# Mutating a nanobody against an Lrp/AsnC family regulator

The target was an Lrp/AsnC family transcriptional regulator from Pseudomonadota, possibly one domain of the full protein. Its binding site combined a helical surface with a neighbouring strand and loops. Every structure and binding outcome described here was computed rather than measured.

Target sequence: MDRKILQCLQHNARLSNADLAREVGLSPSACSRRVRDLEETGVIQRYAMLVDPVAAGMPVSVFINVALDKQVEQDLEAFETAIRALPEVMECYLMTGDSDYLLRVVASDVSAFKQFLMDQLTRIPGVANIRSSFALNQVKYLTALPLPE

Starting nanobody sequence: QVQLQESGGGLVQPGGSLRLSCAASGFTPEIESSGWFRQAPGKEREFVAASAEMIGSTNYADSVKGRFTISTDNAKNTVYLQMNSLNSGDTAVYYCAASSEILVNGRRLETYDYWGQGTQVTVSS

Co-folded model of the target and the binder:
């Protein structure tokens, strides 16, 4: 039952409670209570809409491998704090392997991306090496998790 | 494959100057960082200078600051090391190095993907 609620809302978060209840086979009051419980427990984290990055003037997307100086744990916390403050950084993952982090950065053009590197990313204490790869085409981008039973 | 070729080494008197050149050839993926290292007989290879143009970064070993200048000519795929006020401690084989990564520090040998064969610099009276 809650699996169906999540499935519906992951595909259309603007569903009214009445429409959602109908889709999952619940009364409106039962559906509302179950959604509230999912929100309060944090299973539903937040609601968001997606914007076409080209239409928004942010067509450049770059994946960046960042290696930090391997010597101190506080470099990880400082780096992550700095990254959270940068609106151009859409995603940041701590990675296994030769690089410490994988970032996805958006920019209006290549010149803006270069300036982000110069003024922001490489200025973060502990950043040692970076390697960037421009994303030429977004082939697939899913937000709806395939839910287990 | 990228190949690096150093030139401009030689014999010079104390207080003199030399300019080393490093030309990159072959299939050249975008080289993002370059550096100069040197090795005196019986010693380990040591850092001299590094440059990462994308971020406007240059770094120098303390022993060469103010005397050496690293520069690049992107049109010629060439990196230079201008060496002034040379002394006997500068006698070594000088190696050019390059990386496809932007190296913020540039001091560590293991971060470079490509190396030249080296050019001898000898400072003697």
């Amino acid at each position: 039952m809650d699996r169906k609620i999540l499935q519906c809302l992951q595909h259309n978060a603007r569903l009214s409670n009445a429409d959602l209840a109908r889709e999952v086979g619940l009364s409106p009051s039962a559906c509302s209570r179950r959604v509230r419980d999912l929100e309060e427990t944090g299973v539903i984290q937040r609601y968001a809409m997606l914007v076409d990055p080209v239409a928004a003037g942010m067509p450049v997307s770059v994946f960046i491998n960042v290696a930090l100086d391997k010597q101190v744990e506080q470099d990880l916390e400082a780096f992550e704090t700095a990254i959270r403050a940068l609106p151009e950084v859409m995603e940041c993952y701590l990675m296994t392997g030769d690089s410490d982090y994988l970032l996805r950065v958006v920019a209006s053009d290549v010149s803006a991306f270069k300036q982000f590197l110069m003024d922001q990313l490489t200025r973060i204490p502990g950043v040692a090496n970076i390697r960037s790869s421009f994303a030429l085409n977004q082939v697939k981008y899913l937000t709806a998790l395939p839910l287990p039973e | 494959q990228v190949q690096l070729q150093e030139s401009g080494g030689g014999l010079v008197q104390p207080g003199g100057s030399l300019r080393l050149s490093c030309a990159a050839s072959g299939f050249t993926p975008e080289i993002e960082s370059s550096g100069w290292f040197r090795q005196a007989p019986g010693k380990e290879r040591e850092f001299v200078a590094a440059s990462a143009e994308m971020i406007g970064s240059t770094n120098y070993a303390d022993s060469v600051k103010g005397r050496f200048t690293i520069s690049t000519d992107n049109a010629k795929n060439t990196v230079y090391l201008q060496m002034n006020s040379l002394n006997s401690g500068d006698t070594a084989v000088y190696y050019c190095a390059a990386s496809s990564e932007i190296l913020v520090n540039g001091r560590r040998l293991e971060t470079y993907d490509y190396w030249g064969q080296g050019t001898q610099v000898t400072v003697s009276s």

Residues are numbered sequentially along each chain, not by an antibody scheme. The nanobody's CDR2 loop (Met54 and Ile55) rested on the target helix, while CDR3 residues 101 to 104 ran along the target strand from Ala128 to Arg131. All mutations were in the nanobody, and each candidate was compared with the parent sequence, the best design up to that point.

1. Ile55Leu + Val104Tyr. Ile55 lay against target Leu117 and Thr122. Val104 touched target Thr122, Val127 and Ala128, sharing a backbone hydrogen bond with the last. The mutations were predicted to hurt binding severely, and the parent was kept. No reliable pose emerged; tyrosine may have been too large for the valine's niche, although Leu55 could also have been responsible.

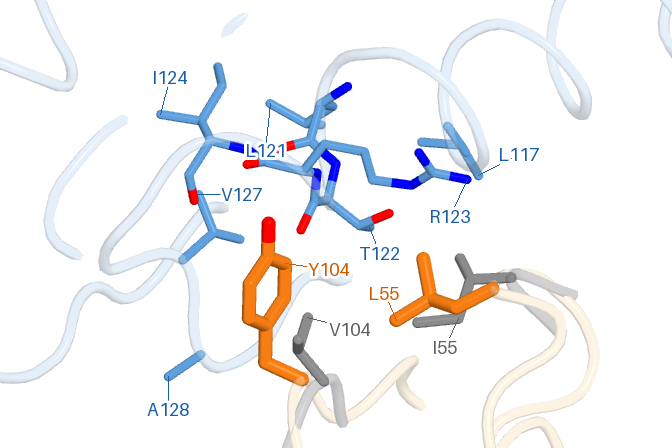
Ile55Leu + Val104Tyr laid onto the parent's pose near target Leu117, Thr122, Val127 and Ala128, with old side chains gray, new ones orange and target residues blue. In every panel, a dashed line is a polar contact in that particular model; the text follows the consensus of the predictions, so the two can differ.

2. Glu101Tyr + Ile102Phe. Glu101 rested against target Arg131, and Ile102 met target Ile130 through packing and a backbone hydrogen bond. This candidate was predicted to engage the target far less tightly than the parent. It could not be placed with confidence, perhaps because the two rings removed a negative charge beside the arginine and altered the fit along the strand.

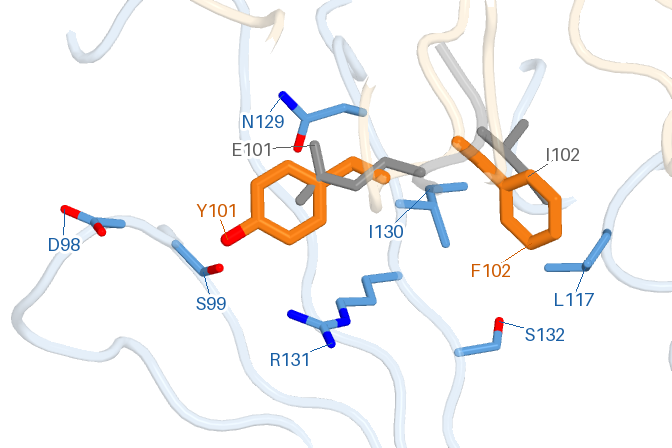
Glu101Tyr + Ile102Phe near target Asn129, Ile130 and Arg131.

3. Ser34Ala + Asn105Arg. Ser34, in CDR1, made no lasting target contact, and Asn105 grazed target Ala128. The modelled hold was about the same, so the parent stayed. Ala34 remained out of contact, while Arg105 formed a salt bridge with target Asp69 and a hydrogen bond to the Val127 backbone. The cost of desolvating and ordering a flexible arginine may have offset these gains.

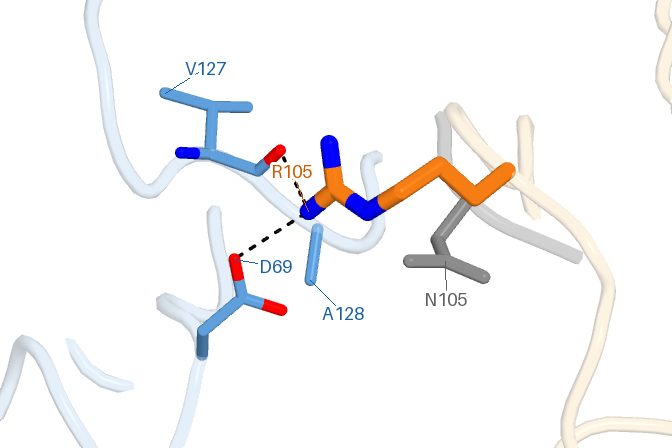
Asn105Arg beside target Asp69, Val127 and Ala128.

4. Glu101Asp + Thr111Arg. Glu101 lay against target Arg131, while Thr111, later in CDR3, only brushed target Asn129. Calculations indicated that the pair favored complex formation, and it was carried forward. Asp101 formed a salt bridge with Arg131, Arg111 formed one with target Asp69, and both hydrogen-bonded to Asn129. Complementary charges on either side of that asparagine probably helped, though neither mutation could be credited alone.

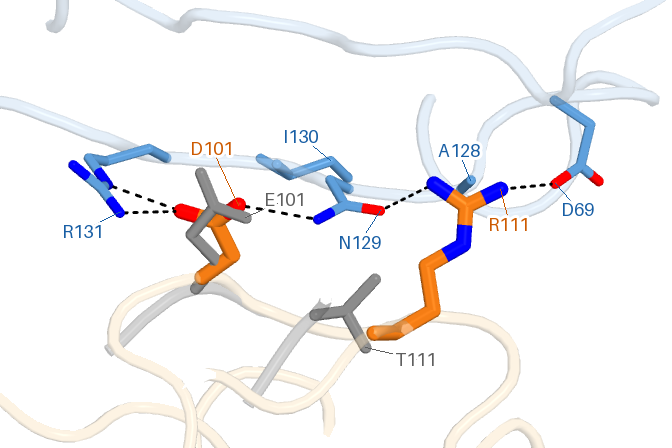
Glu101Asp + Thr111Arg with target Asp69, Asn129 and Arg131.

5. Asp101Val + Val104Met. Asp101 bonded to target Asn129 and Arg131, and Val104 nestled among target Thr122, Val127 and Ala128. Predicted binding suffered greatly, and the candidate was dropped. No dependable pose was found. Valine could not replace the aspartate's polar bonds, and the longer methionine may have fitted poorly.

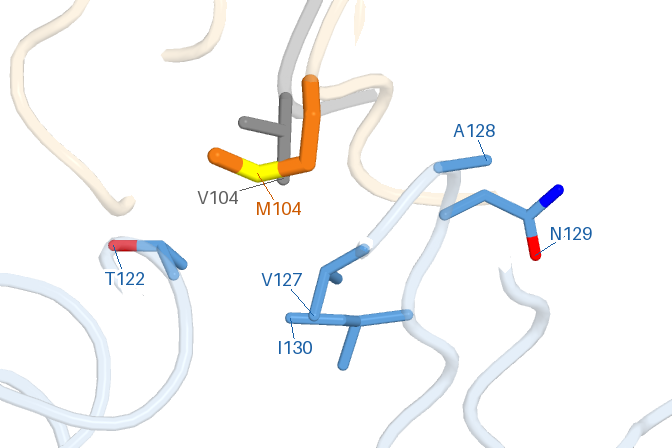
Val104Met near target Thr122, Val127, Ala128 and Ile130.

6. Leu103Asp + Arg111Lys. Leu103 lightly touched target Ala128 and Asn129, while Arg111 bonded to target Asp69 and Asn129. The candidate was expected to bind much less tightly than the parent, and its placement was uncertain. Lysine kept the charge but offered fewer hydrogen-bonding options, and Asp103 may have been repelled by Asp69.

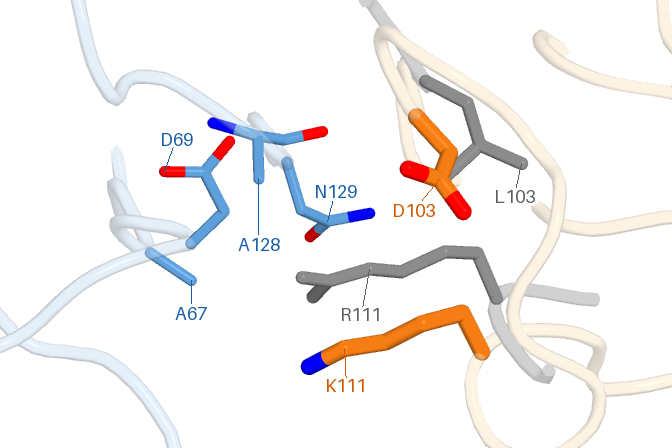
Leu103Asp + Arg111Lys near target Asp69, Ala128 and Asn129.

7. Ser100Trp + Asp101Val. Ser100 hydrogen-bonded to target Arg131, the salt-bridge partner of Asp101. The computed hold was far looser, with no trustworthy pose, and the parent remained. Both replacements were hydrophobic, which plausibly left the arginine without its polar partners.

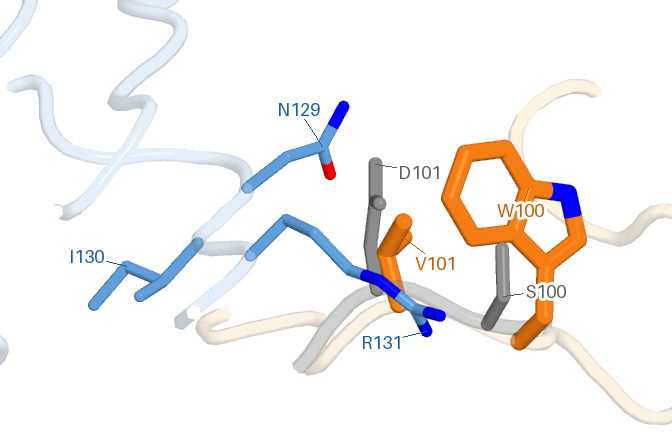
Ser100Trp + Asp101Val near target Asn129, Ile130 and Arg131.

8. Ile55Val + Ile102Gln. Ile55 touched target Leu117, Met118 and Thr122, and Ile102 paired with target Ile130. Calculations indicated that these mutations strongly disfavored the complex. Val55 no longer reached Met118, while Gln102 kept both the backbone bond and the contact with Ile130. A shorter side chain at one position and a polar one at the other probably weakened hydrophobic burial.

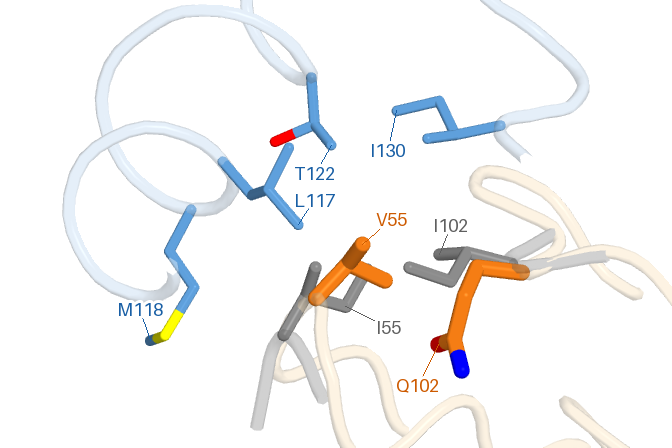
Ile55Val + Ile102Gln with target Leu117, Met118, Thr122 and Ile130.

9. Asp101Ser + Arg108Phe. Asp101 formed a salt bridge with target Arg131, and Arg108, also in CDR3, formed one with target Asp69. The pair was predicted to hurt binding badly and was discarded. Ser101 merely skimmed the strand, and Phe108 had no stable contact. Losing both salt bridges was the likely cause.

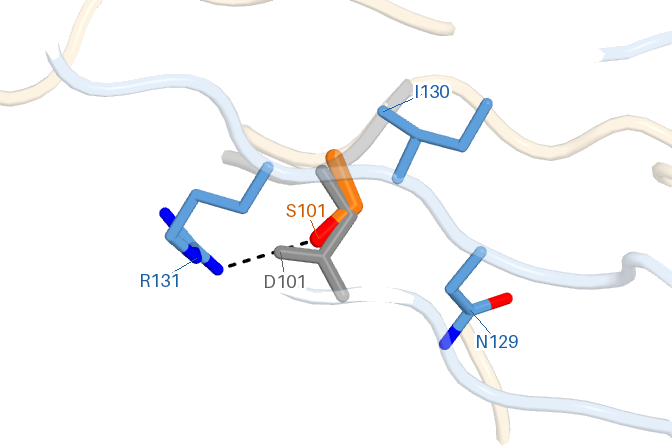
Asp101Ser beside target Asn129, Ile130 and Arg131.

10. Glu53Ser + Leu103Val. Glu53, in CDR2, had no consistent target contact, and Leu103 grazed target Ala128 and Asn129. The candidate was predicted to engage the target more tightly and became the parent sequence. Contacts at the mutated positions were unchanged, but Val104 now reached target Ile130. Arg111 gained packing on Ala128 and exchanged its hydrogen bond to Asn129 for one involving the backbone. Valine favors extended strands and may have settled CDR3, although Ser53 could have contributed.

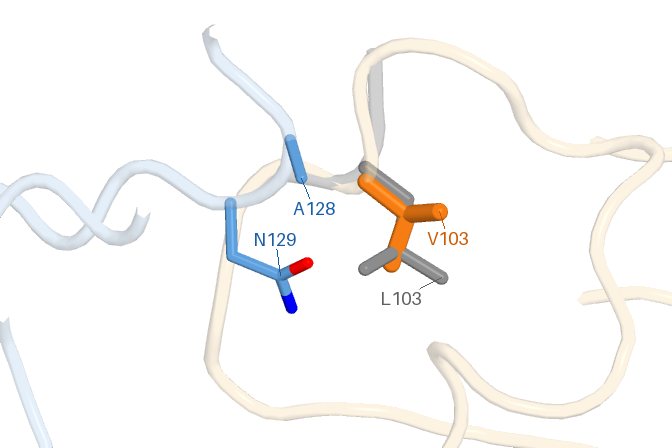
Leu103Val beside target Ala128 and Asn129.

11. Ile55Trp + Val104Ile. Ile55 rested on target Leu117 and Met118, and Val104 on target Thr122, Val127, Ala128 and Ile130. The modelled hold was much looser, so the parent was retained. Trp55 traded Leu117 for Thr122. Ile104 kept its backbone bond, but neither it nor Ile102 packed against Ile130 any longer. The added bulk seemed to displace the nanobody from a close fit.

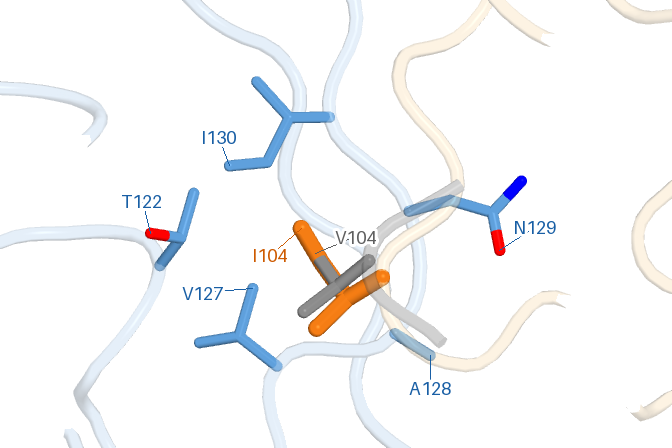
Val104Ile among target Thr122, Val127, Ala128 and Ile130.

12. Ile102Phe + Arg111Pro. Ile102 paired with target Ile130, while Arg111 touched target Ala128 and made a backbone hydrogen bond with Asn129. Calculations indicated that complex formation was heavily disfavored, and no convincing pose resulted. Proline lacks a backbone amide hydrogen and may have disrupted the bond to Asn129; the part played by Phe102 was unresolved.

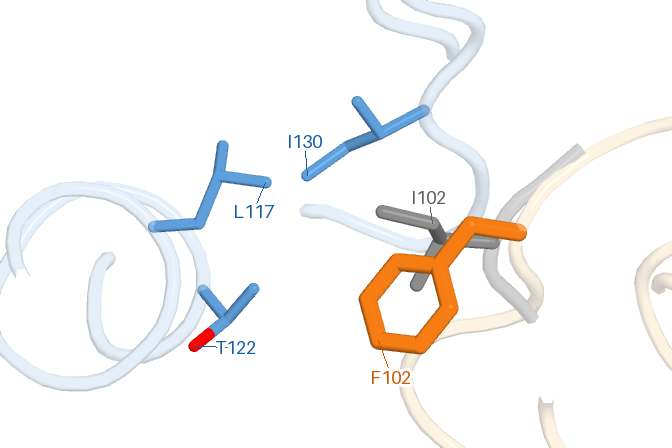
Ile102Phe near target Leu117, Thr122 and Ile130.

13. Leu109Pro + Asp113Ala. Neither CDR3 residue had a persistent contact with the target. The mutations helped predicted binding and were both carried forward. The new residues also stayed clear of the target, so contacts did not explain the gain. Proline might have stiffened the loop, or removing the aspartate might have improved its charge balance.

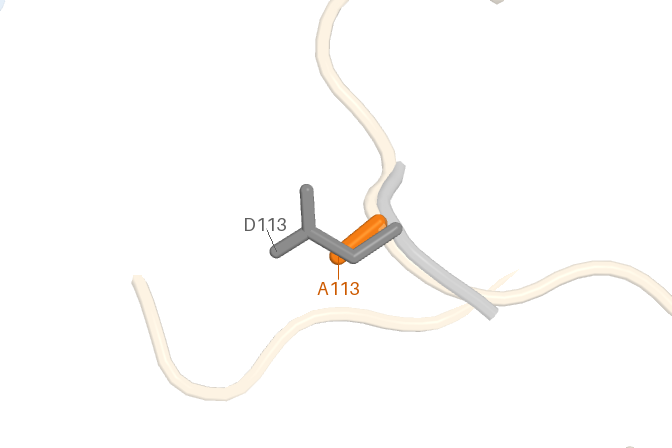
Asp113Ala, with no target residue close enough to be drawn.

14. Asp101Tyr + Ile102Trp. Asp101 bonded to target Asn129 and Arg131, and Ile102 to the target Ile130 backbone. The candidate was expected to bind less tightly than the parent and was set aside. Tyr101 lay along the strand without those polar bonds, and Arg111 lost its packing on Asn129. Trp102 kept the backbone bond and also reached target Leu117 and Thr122. A large ring could therefore fit there, but the extra packing apparently did not make up for the losses.

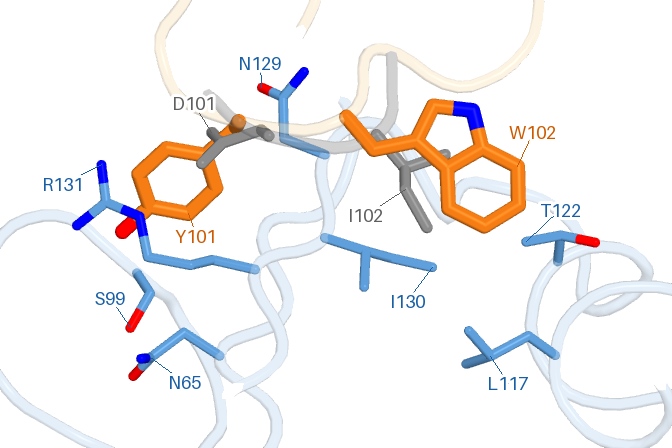
Asp101Tyr + Ile102Trp with target Leu117, Thr122, Asn129, Ile130 and Arg131.

15. Ile102Glu + Val104Leu. Both original residues touched target Ile130 and hydrogen-bonded to the strand's backbone. The predicted hold was far looser, with no credible pose, and the parent stood. Glutamate brought a charge to a hydrophobic surface, and leucine may have overfilled the space that valine occupied.

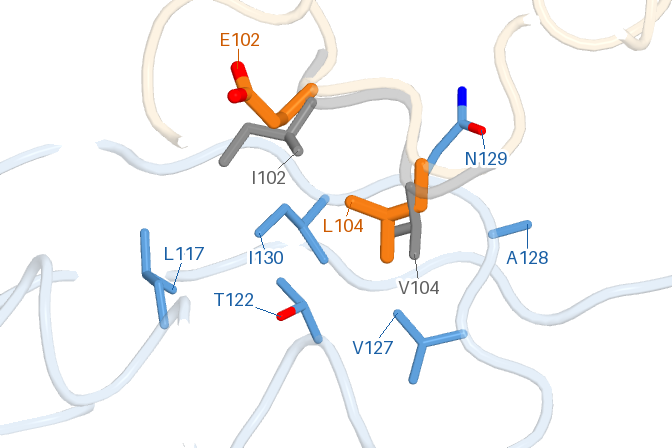
Ile102Glu + Val104Leu near target Leu117, Thr122, Val127 and Ile130.

16. Asp101Glu + Arg108Lys. The original residues formed salt bridges with target Arg131 and Asp69, respectively. Calculations indicated that the pair was roughly neutral toward complex formation, and it was not adopted. Both bridges survived, as did the hydrogen bond from position 101 to target Asn129. Charge appeared to matter more than exact shape at these positions.

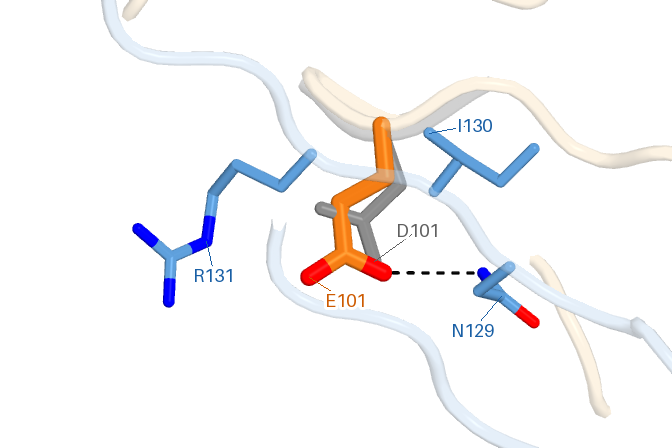
Asp101Glu with target Asn129, Ile130 and Arg131.

17. Asp101Glu + Arg111Thr. Asp101 bonded to target Asn129 and Arg131. Arg111 packed against target Ala128 and Asn129, with both side-chain and backbone hydrogen bonds to the latter. Restoring the two starting residues hurt predicted binding, and the parent was kept. Glu101 retained its polar bonds but lost packing on Asn129, and Thr111 kept only the backbone bond. Since Glu101 had been tolerated in candidate 16, losing the arginine was the likelier cause.

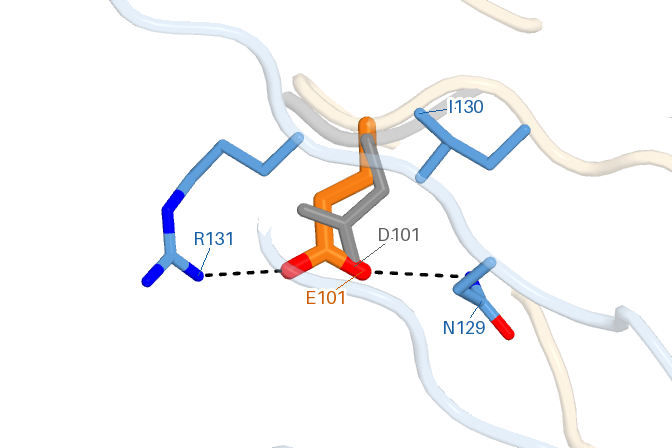
Asp101Glu beside target Asn129, Ile130 and Arg131.

18. Ser99Asp + Arg111Tyr. Ser99 brushed target Asn129, to which Arg111 was hydrogen-bonded. This candidate was predicted to engage the target far less tightly than the parent. Asp99 still only grazed Asn129. Tyr111 kept the backbone bond and the contact with target Ala128, and hydrogen-bonded to target Asp69, but both its side chain and Asp101 lacked the former bonds to Asn129. Either mutation could have disturbed this polar network.

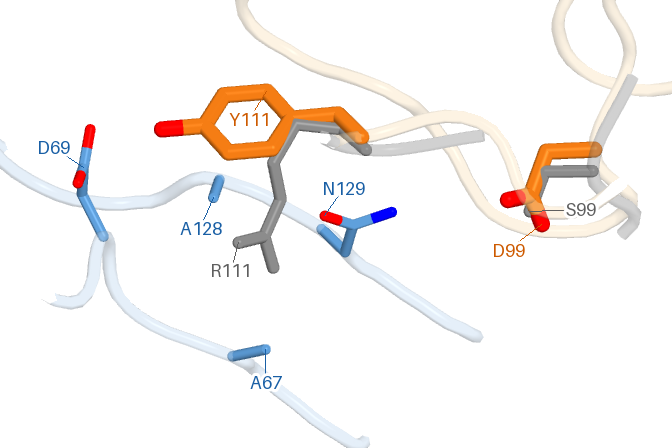
Ser99Asp + Arg111Tyr with target Asp69, Ala128 and Asn129.

The best design overall was candidate 13, which carried Glu53Ser + Glu101Asp + Leu103Val + Leu109Pro + Thr111Arg + Asp113Ala. It was predicted to bind far better than the starting nanobody, through a confidently modelled interface.

Final nanobody sequence: QVQLQESGGGLVQPGGSLRLSCAASGFTPEIESSGWFRQAPGKEREFVAASASMIGSTNYADSVKGRFTISTDNAKNTVYLQMNSLNSGDTAVYYCAASSDIVVNGRRPERYAYWGQGTQVTVSS

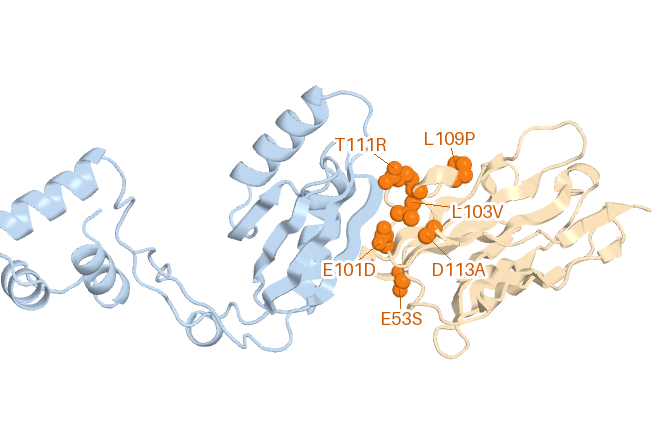
The final complex, with the target pale blue, the nanobody pale orange and side chains that differ from the start as orange spheres.

The predictions favored a binder that paired its CDR3 backbone with the target strand, through Ile102 to target Ile130 and Val104 to target Ala128, while Met54 and Ile55 covered target Lys114, Leu117 and Met118. Compact, branched hydrophobic side chains suited positions 55, 102 and 104. Around this core, the models preferred an acid at 101 for target Arg131 and Asn129, a positive charge at 108 for target Asp69, and arginine at 111 against target Ala128 and Asn129.

The changes to avoid, on these predictions, were enlarging Val104, reshaping Ile55, making position 102 polar, removing the charge at 101 and replacing Arg111, although each was tested only alongside another mutation. Further computed gains came from positions with little or no target contact, possibly through their effect on loop shape.